What a DsrE family protein asks of a nanobody, one substitution at a time

The target is a DsrE family protein from an unclassified Caproicibacterium, and the sequence shown may be one domain of it: MHLQVVFHVDEPEKWGLLLRNLQNLLRSSDAAAAAIEVVANGPAVSFYKVGRTDAAEHLQSLSKAGVRFCACENALRGMKISPTELLPFVQTVPSGVLELIWCQNHGFAYLKP
The binder is a nanobody, a single antibody domain that meets its target mainly through three loops, CDR1 to CDR3, and it starts as: QVQLVESGGGSVQAGGSLRLSCAASGRTFSKYQMAWFRQAPGKERENVAVINSNDGSTYYAESVKGRFTISRDNAKNTVYLQMNSLKPEDTAVYYCAAAYRGWLKSTSPELYEYWGQGTQVTVSS

Residues are numbered sequentially along each chain as shown. The site on the target combines a strand carrying Ala35, Ile36 and Glu37, the neighbouring loop residues His2, Leu3, Ala33 and Ala34, and a surround that includes Gln4, Arg68, Glu99, Trp102, His106 and Phe108. It is a small, mostly nonpolar floor with charged and polar groups at its rim.

In the starting design, CDR3 does most of the work. The binder's Trp103 lies against the target's Ala35, Ile36, Glu37, Arg68, Trp102 and Phe108, and its side chain hydrogen-bonds to the backbone of Ile36. The binder's Arg101 forms a salt bridge with the target's Glu99, although the target's Arg68, also positive, is close by. From CDR2, Asn54 and Asp55 rest on the target's Phe89. All structures here, and all effects on binding, come from a prediction model; none has been tested in a laboratory.

The first design makes one substitution, Gly102 to Ala, in CDR3 between Arg101 and Trp103. Predicted binding is reduced, so the starting design remains the running best. Gly102 only grazes the target's Arg68, and the model does not place the Ala102 variant confidently enough to read its contacts. The contacts therefore do not explain the drop.

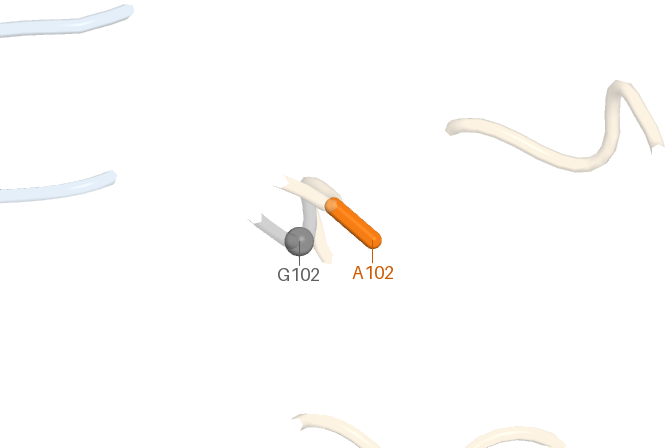
Close-up of Gly102 to Ala, with the old side chain in gray and the new one in orange; no target residue, which would be blue, is close enough to be drawn. Throughout, dashed lines are the polar contacts of just the one model drawn; only those that persist from model to model count as bonds in the text.

Next comes Arg101 to Tyr, alone. This design scores below the running best in the prediction and is set aside. Arg101 touches the target's Arg68, Glu99 and Trp102, with the salt bridge to Glu99 as its clearest link. Tyr101 has no reliable predicted placement, but it carries no positive charge, so losing that ionic partner is a plausible reason.

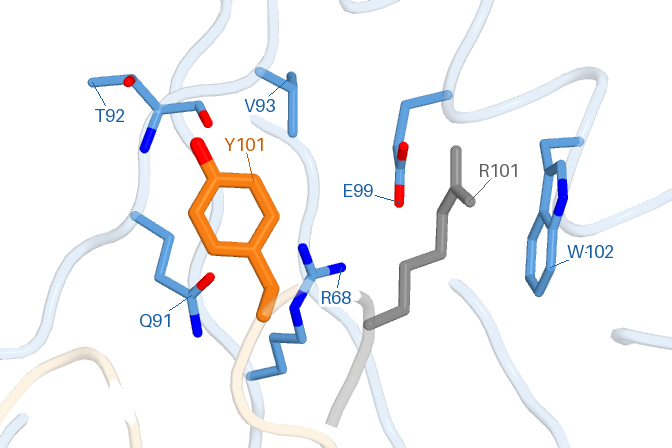
Close-up of Arg101 to Tyr, the variant laid onto the earlier pose, with the target's Arg68, Gln91, Thr92, Val93, Glu99 and Trp102.

The following design pairs Asn54 to Lys in CDR2 with Ser106 to Gln in CDR3. It comes out ahead in the prediction, and both substitutions are carried forward. Asn54 had hydrogen-bonded to the backbone of the target's Phe89; Lys54 keeps only a slight contact there. Ser106 made light contact with the target's His2, Ala33 and Ala34, whereas Gln106 lies against His2, Ala33 and Ala35 and hydrogen-bonds to the backbone of Ala33. The longer, polar Gln side chain probably helps, but the two changes were not separated.

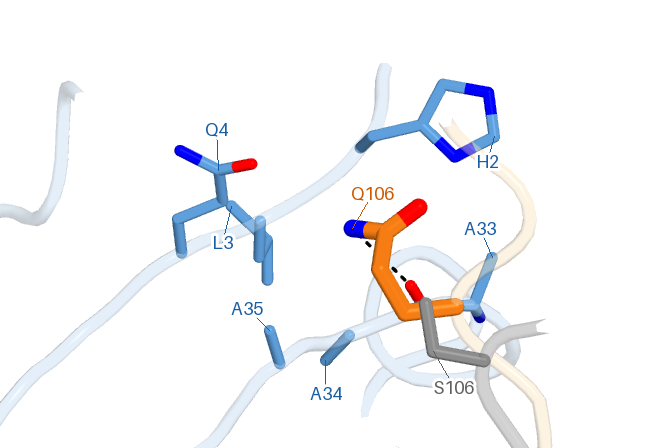
Close-up of Ser106 to Gln, with the target's His2, Leu3, Gln4, Ala33, Ala34 and Ala35.

Three CDR3 substitutions come together now: Arg101 to Tyr, Lys105 to Ile and Leu111 to Pro. By the model, this design is much less likely to bind, and the running best stands. Before the change, Arg101 holds its salt bridge with the target's Glu99, Lys105 lightly meets Ala32 and Ala33, and Leu111 lightly meets Gln4, Ala35, Trp102 and Phe108. The variant has no dependable pose. Loss of the charge at 101 may contribute again, but the shares of the other two are unknown.

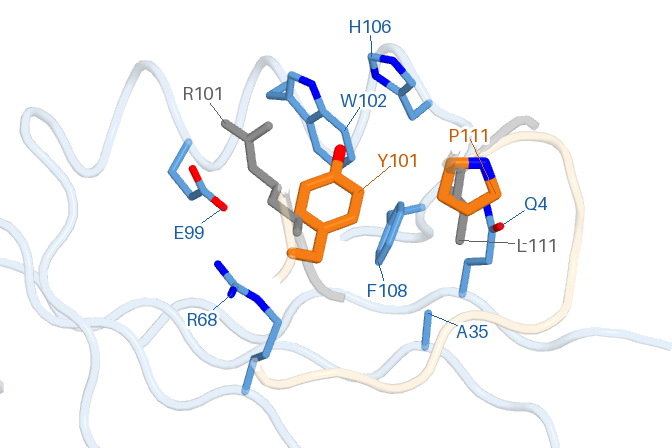
Close-up of Arg101 to Tyr and Leu111 to Pro, the variant laid onto the earlier pose, with the target's Gln4, Ala35, Arg68, Glu99, Trp102, His106 and Phe108.

Another triple follows: Ser57 to Asp in CDR2, with Gly102 to Glu and Trp103 to Phe in CDR3. Predicted affinity increases, and all three are carried forward. Position 57 has no steady contact with the target before or after. Phe103 keeps the aromatic contact with the target's Ala35, Glu37, Arg68 and Phe108 but gives up Trp103's hydrogen bond to the backbone of Ile36. Glu102 still only brushes the target's Arg68, though its negative charge suits that neighbour and may help. Which substitution matters most is not resolved.

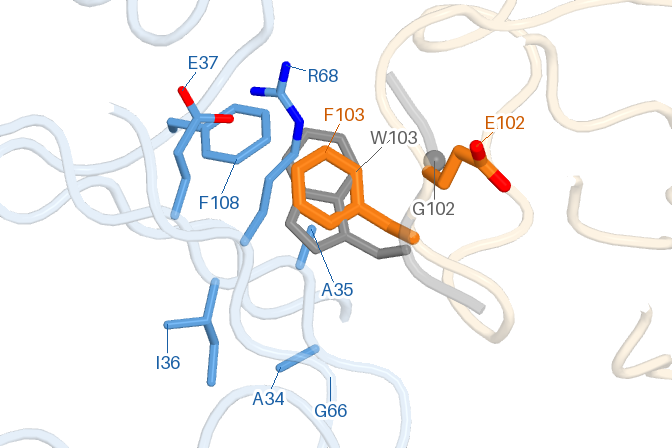
Close-up of Trp103 to Phe and Gly102 to Glu, with the target's Ala34, Ala35, Ile36, Glu37, Gly66, Arg68 and Phe108.

The design after that combines Arg101 to Ser, Phe103 to Tyr and Glu110 to Leu, all in CDR3. It scores far below the running best in the prediction and is dropped. Arg101 and Phe103 hold the contacts already described, while Glu110 makes only a glancing one with the target's His106. With no confident placement of the variant, its new contacts cannot be read. Ser101, like Tyr101, cannot replace the positive charge facing Glu99, which is one possible cause among three.

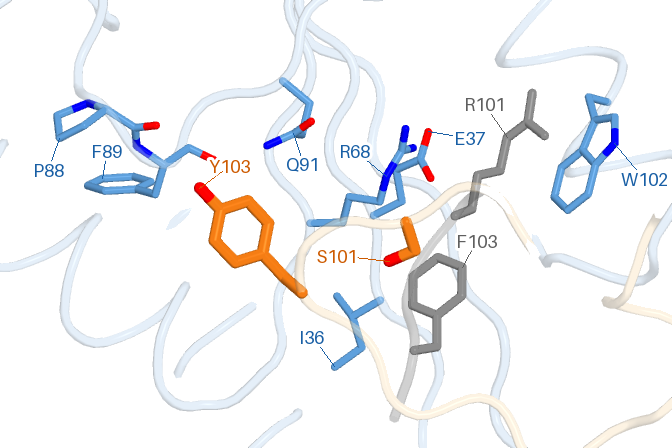
Close-up of Phe103 to Tyr and Arg101 to Ser, the variant laid onto the earlier pose, with the target's Ile36, Glu37, Arg68, Pro88, Phe89, Gln91 and Trp102.

Phe103 to Trp is now tried with Thr107 to Val. Predicted binding is strongly reduced, and neither change is kept. On paper the interface grows: Trp103 regains the target's Ile36 and Trp102, including the hydrogen bond to the backbone of Ile36, and Val107 lies against Ala33, where Thr107 had only skimmed His2. Lys105 loses its contact with Ala33, but that seems a small change for so large a fall. The contacts do not account for it.

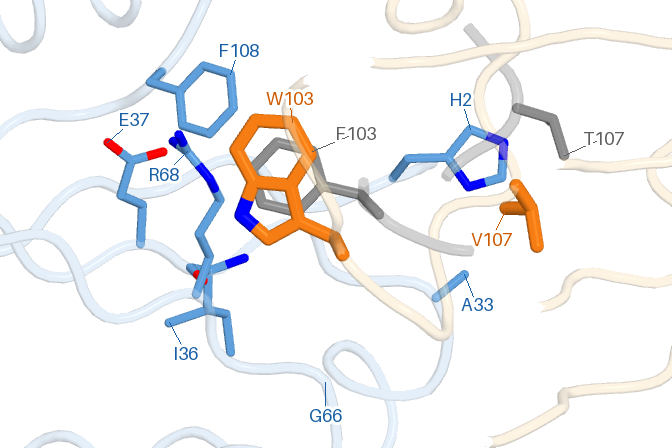
Close-up of Phe103 to Trp and Thr107 to Val, with the target's His2, Ala33, Ile36, Glu37, Gly66, Arg68 and Phe108.

A single substitution follows, Ser108 to Asn, late in CDR3. This design scores above the running best in the prediction and replaces it. Ser108 had only light contact with the target's His2 and Gln4; Asn108 lies against His2 and hydrogen-bonds to Gln4. The larger amide side chain likely reaches a polar partner that the short Ser could not.

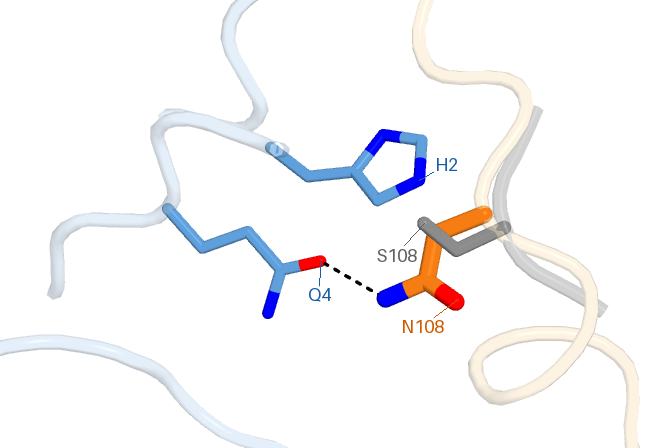
Close-up of Ser108 to Asn, with the target's His2 and Gln4.

Asp55 to Val, Phe103 to Tyr and Gln106 to Ser are then made together. The design comes out behind in the prediction, so the running best is unchanged. Position 55 now has no steady contact either way. Tyr103 keeps Phe103's neighbours and adds a hydrogen bond to the target's Glu37. Gln106 had hydrogen-bonded to His2 and to the backbone of Leu3, while Ser106 only rests on Ala35. The shorter Ser may cost some polar contact, but the trio cannot be untangled.

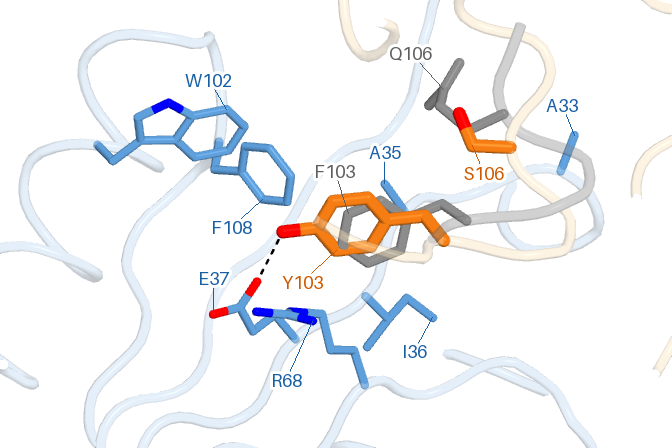
Close-up of Phe103 to Tyr and Gln106 to Ser, with the target's Ala33, Ala35, Ile36, Glu37, Arg68, Trp102 and Phe108.

Next, Arg101 to Glu joins Asn108 to Glu and Leu111 to Ile. The model rates this design far less likely to bind, and it goes no further. In the running best, Arg101 pairs with the target's Glu99, Asn108 with Gln4, and Leu111 covers Gln4, Trp102 and Phe108. The variant's pose is too uncertain to interpret. Glu101 would set a negative charge near the negative Glu99, a likely penalty, though not necessarily the only one.

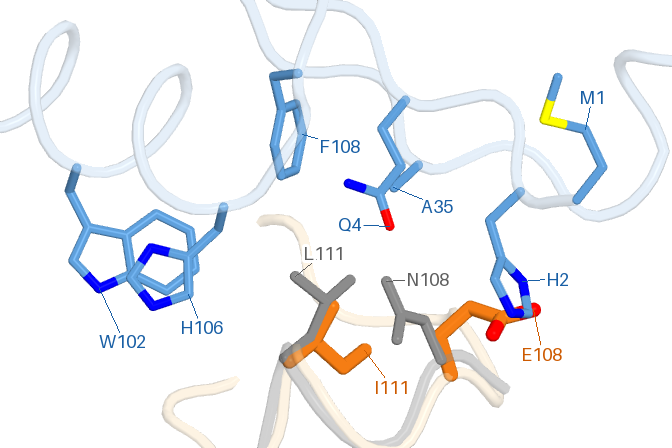
Close-up of Leu111 to Ile and Asn108 to Glu, the variant laid onto the earlier pose, with the target's Met1, His2, Gln4, Ala35, Trp102, His106 and Phe108.

Phe103 to Tyr now stands alone. Predicted affinity decreases, and Phe103 stays. Tyr103 still meets the target's Ala35, Arg68 and Phe108 and hydrogen-bonds to Glu37, so the loss comes despite an added polar contact. Perhaps the hydroxyl is poorly suited to this largely nonpolar patch.

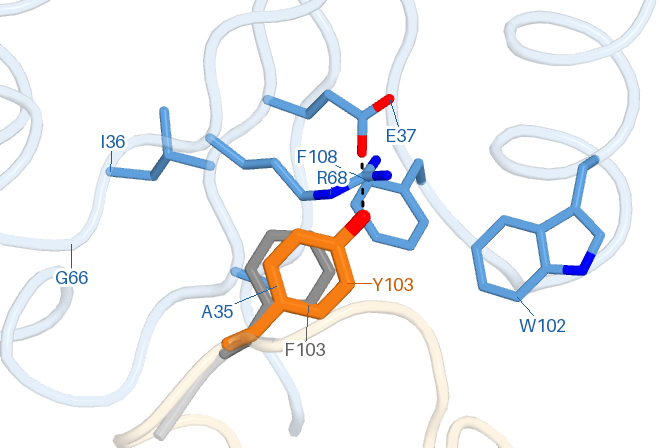
Close-up of Phe103 to Tyr, with the target's Ala35, Ile36, Glu37, Gly66, Arg68, Trp102 and Phe108.

Lys31 to Thr in CDR1 is paired with Glu102 to Gly. The prediction places this design below the running best, which is retained. Position 31 has no steady target contact, and position 102 only grazes the target's Arg68 with either residue. Losing a negative charge near Arg68 could matter, but the contacts do not settle it.

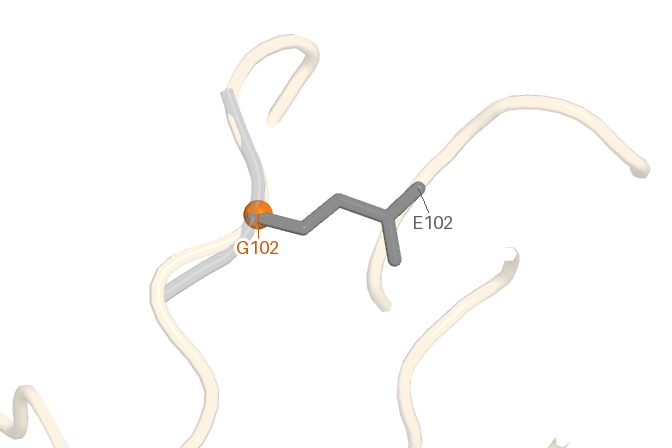
Close-up of Glu102 to Gly; no target residue is close enough to be drawn.

Asp55 to Val returns, this time with Phe103 to Tyr only. Predicted binding is much reduced, and the running best holds. Tyr103 again gains its hydrogen bond to the target's Glu37, while Lys105 loses Ala33 and Gln106 loses its hydrogen bond to His2. The fall is larger than with Tyr103 alone, which hints that Val55 adds a cost, yet position 55 shows no steady contact that would explain it.

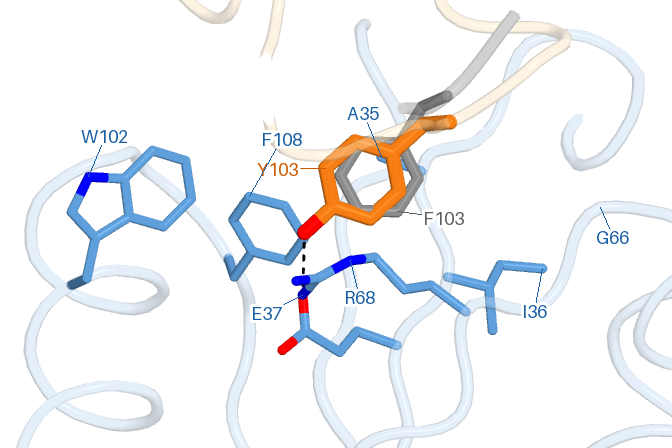
Close-up of Phe103 to Tyr, with the target's Ala35, Ile36, Glu37, Gly66, Arg68, Trp102 and Phe108.

Glu102 to Gly and Phe103 to Tyr are combined next. This design is less likely to bind than the running best, by the model, and is not adopted. Tyr103 touches the target's Ile36 and hydrogen-bonds to Glu37, and Leu111 gains His106, but Gln106 no longer rests on His2. Tyr103 lowers the prediction by itself, so the part played by Gly102 remains open.

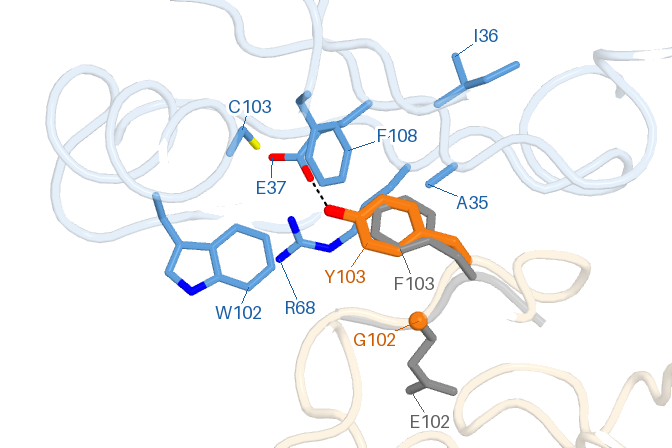
Close-up of Phe103 to Tyr and Glu102 to Gly, with the target's Ala35, Ile36, Glu37, Arg68, Trp102, Cys103 and Phe108.

Phe103 to Tyr is also tried with Thr107 to Asp. The pair scores below the running best in the prediction and is left behind. Asp107 hydrogen-bonds to the target's His2, and the binder's Asp55 picks up a salt bridge with Lys64, while Lys105 and Gln106 lose contacts with Ala33 and His2. The new polar links evidently do not make up the predicted deficit seen with Tyr103.

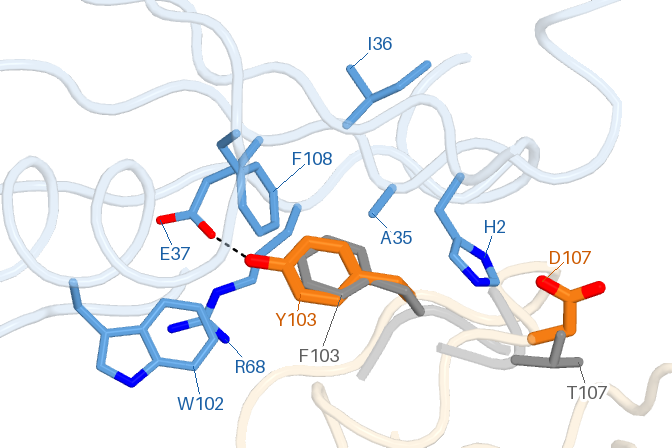
Close-up of Phe103 to Tyr and Thr107 to Asp, with the target's His2, Ala35, Ile36, Glu37, Arg68, Trp102 and Phe108.

Gln106 to Ser and Thr107 to Asp come together here. Predicted binding is essentially unchanged, so the running best keeps its place. Ser106 gives up Gln106's hydrogen bonds to the target's His2 and the backbone of Leu3, while Asp107 gains one to His2. One polar contact may be standing in for another.

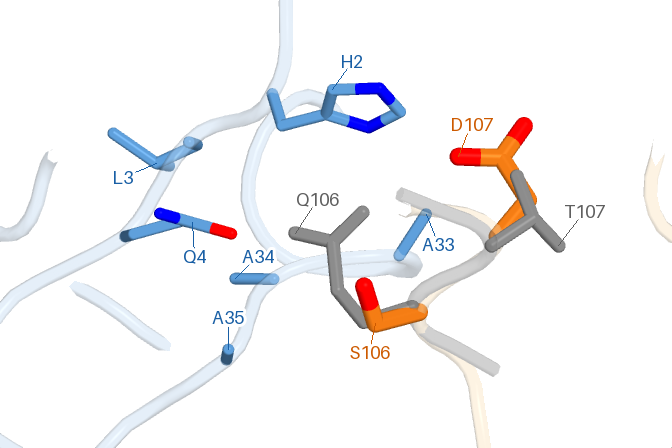
Close-up of Gln106 to Ser and Thr107 to Asp, with the target's His2, Leu3, Gln4, Ala33, Ala34 and Ala35.

The overall best is therefore the design with Lys54, Asp57, Glu102, Phe103, Gln106 and Asn108. Its predicted binding is far better than the starting design's, though the model is only moderately confident in its interface. Its sequence is: QVQLVESGGGSVQAGGSLRLSCAASGRTFSKYQMAWFRQAPGKERENVAVINSKDGDTYYAESVKGRFTISRDNAKNTVYLQMNSLKPEDTAVYYCAAAYREFLKQTNPELYEYWGQGTQVTVSS

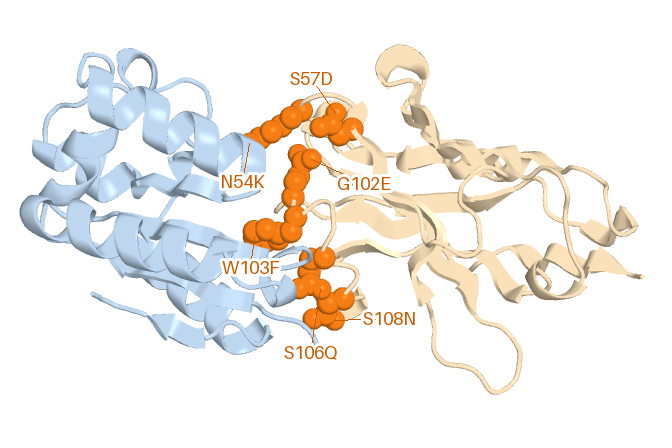
The whole final complex, with the target in pale blue, the binder in pale orange, and the side chains that differ from the start as orange spheres.

What does this target want from a binder? The predictions favor a CDR3 that covers the nonpolar floor and meets the polar rim. At position 101 they favor Arg, facing the target's Glu99: Tyr alone lowers the prediction, and Ser and Glu appear only in combinations that fall far. At 103 they favor a flat aromatic without a hydroxyl, against Ala35 and Phe108. Phe beats Tyr in a direct comparison; its advantage over Trp is less certain, because other changes came along each time.

At 108, Asn is the clearest gain, reaching His2 and Gln4. At 106, Gln offers polar reach towards His2, but Ser with Asp107 does equally well, so Gln is not strictly required. At 102, Glu near Arg68 looks favorable, though it was never isolated, and Ala in place of the original Gly scores lower. Leu111 is worth keeping over Trp102 and Phe108, since Pro and Ile occur only in poor combinations, which is weak evidence. The main things to avoid are giving up the positive charge at 101 and assuming that an extra hydrogen bond, such as Tyr103 to Glu37, must improve predicted binding.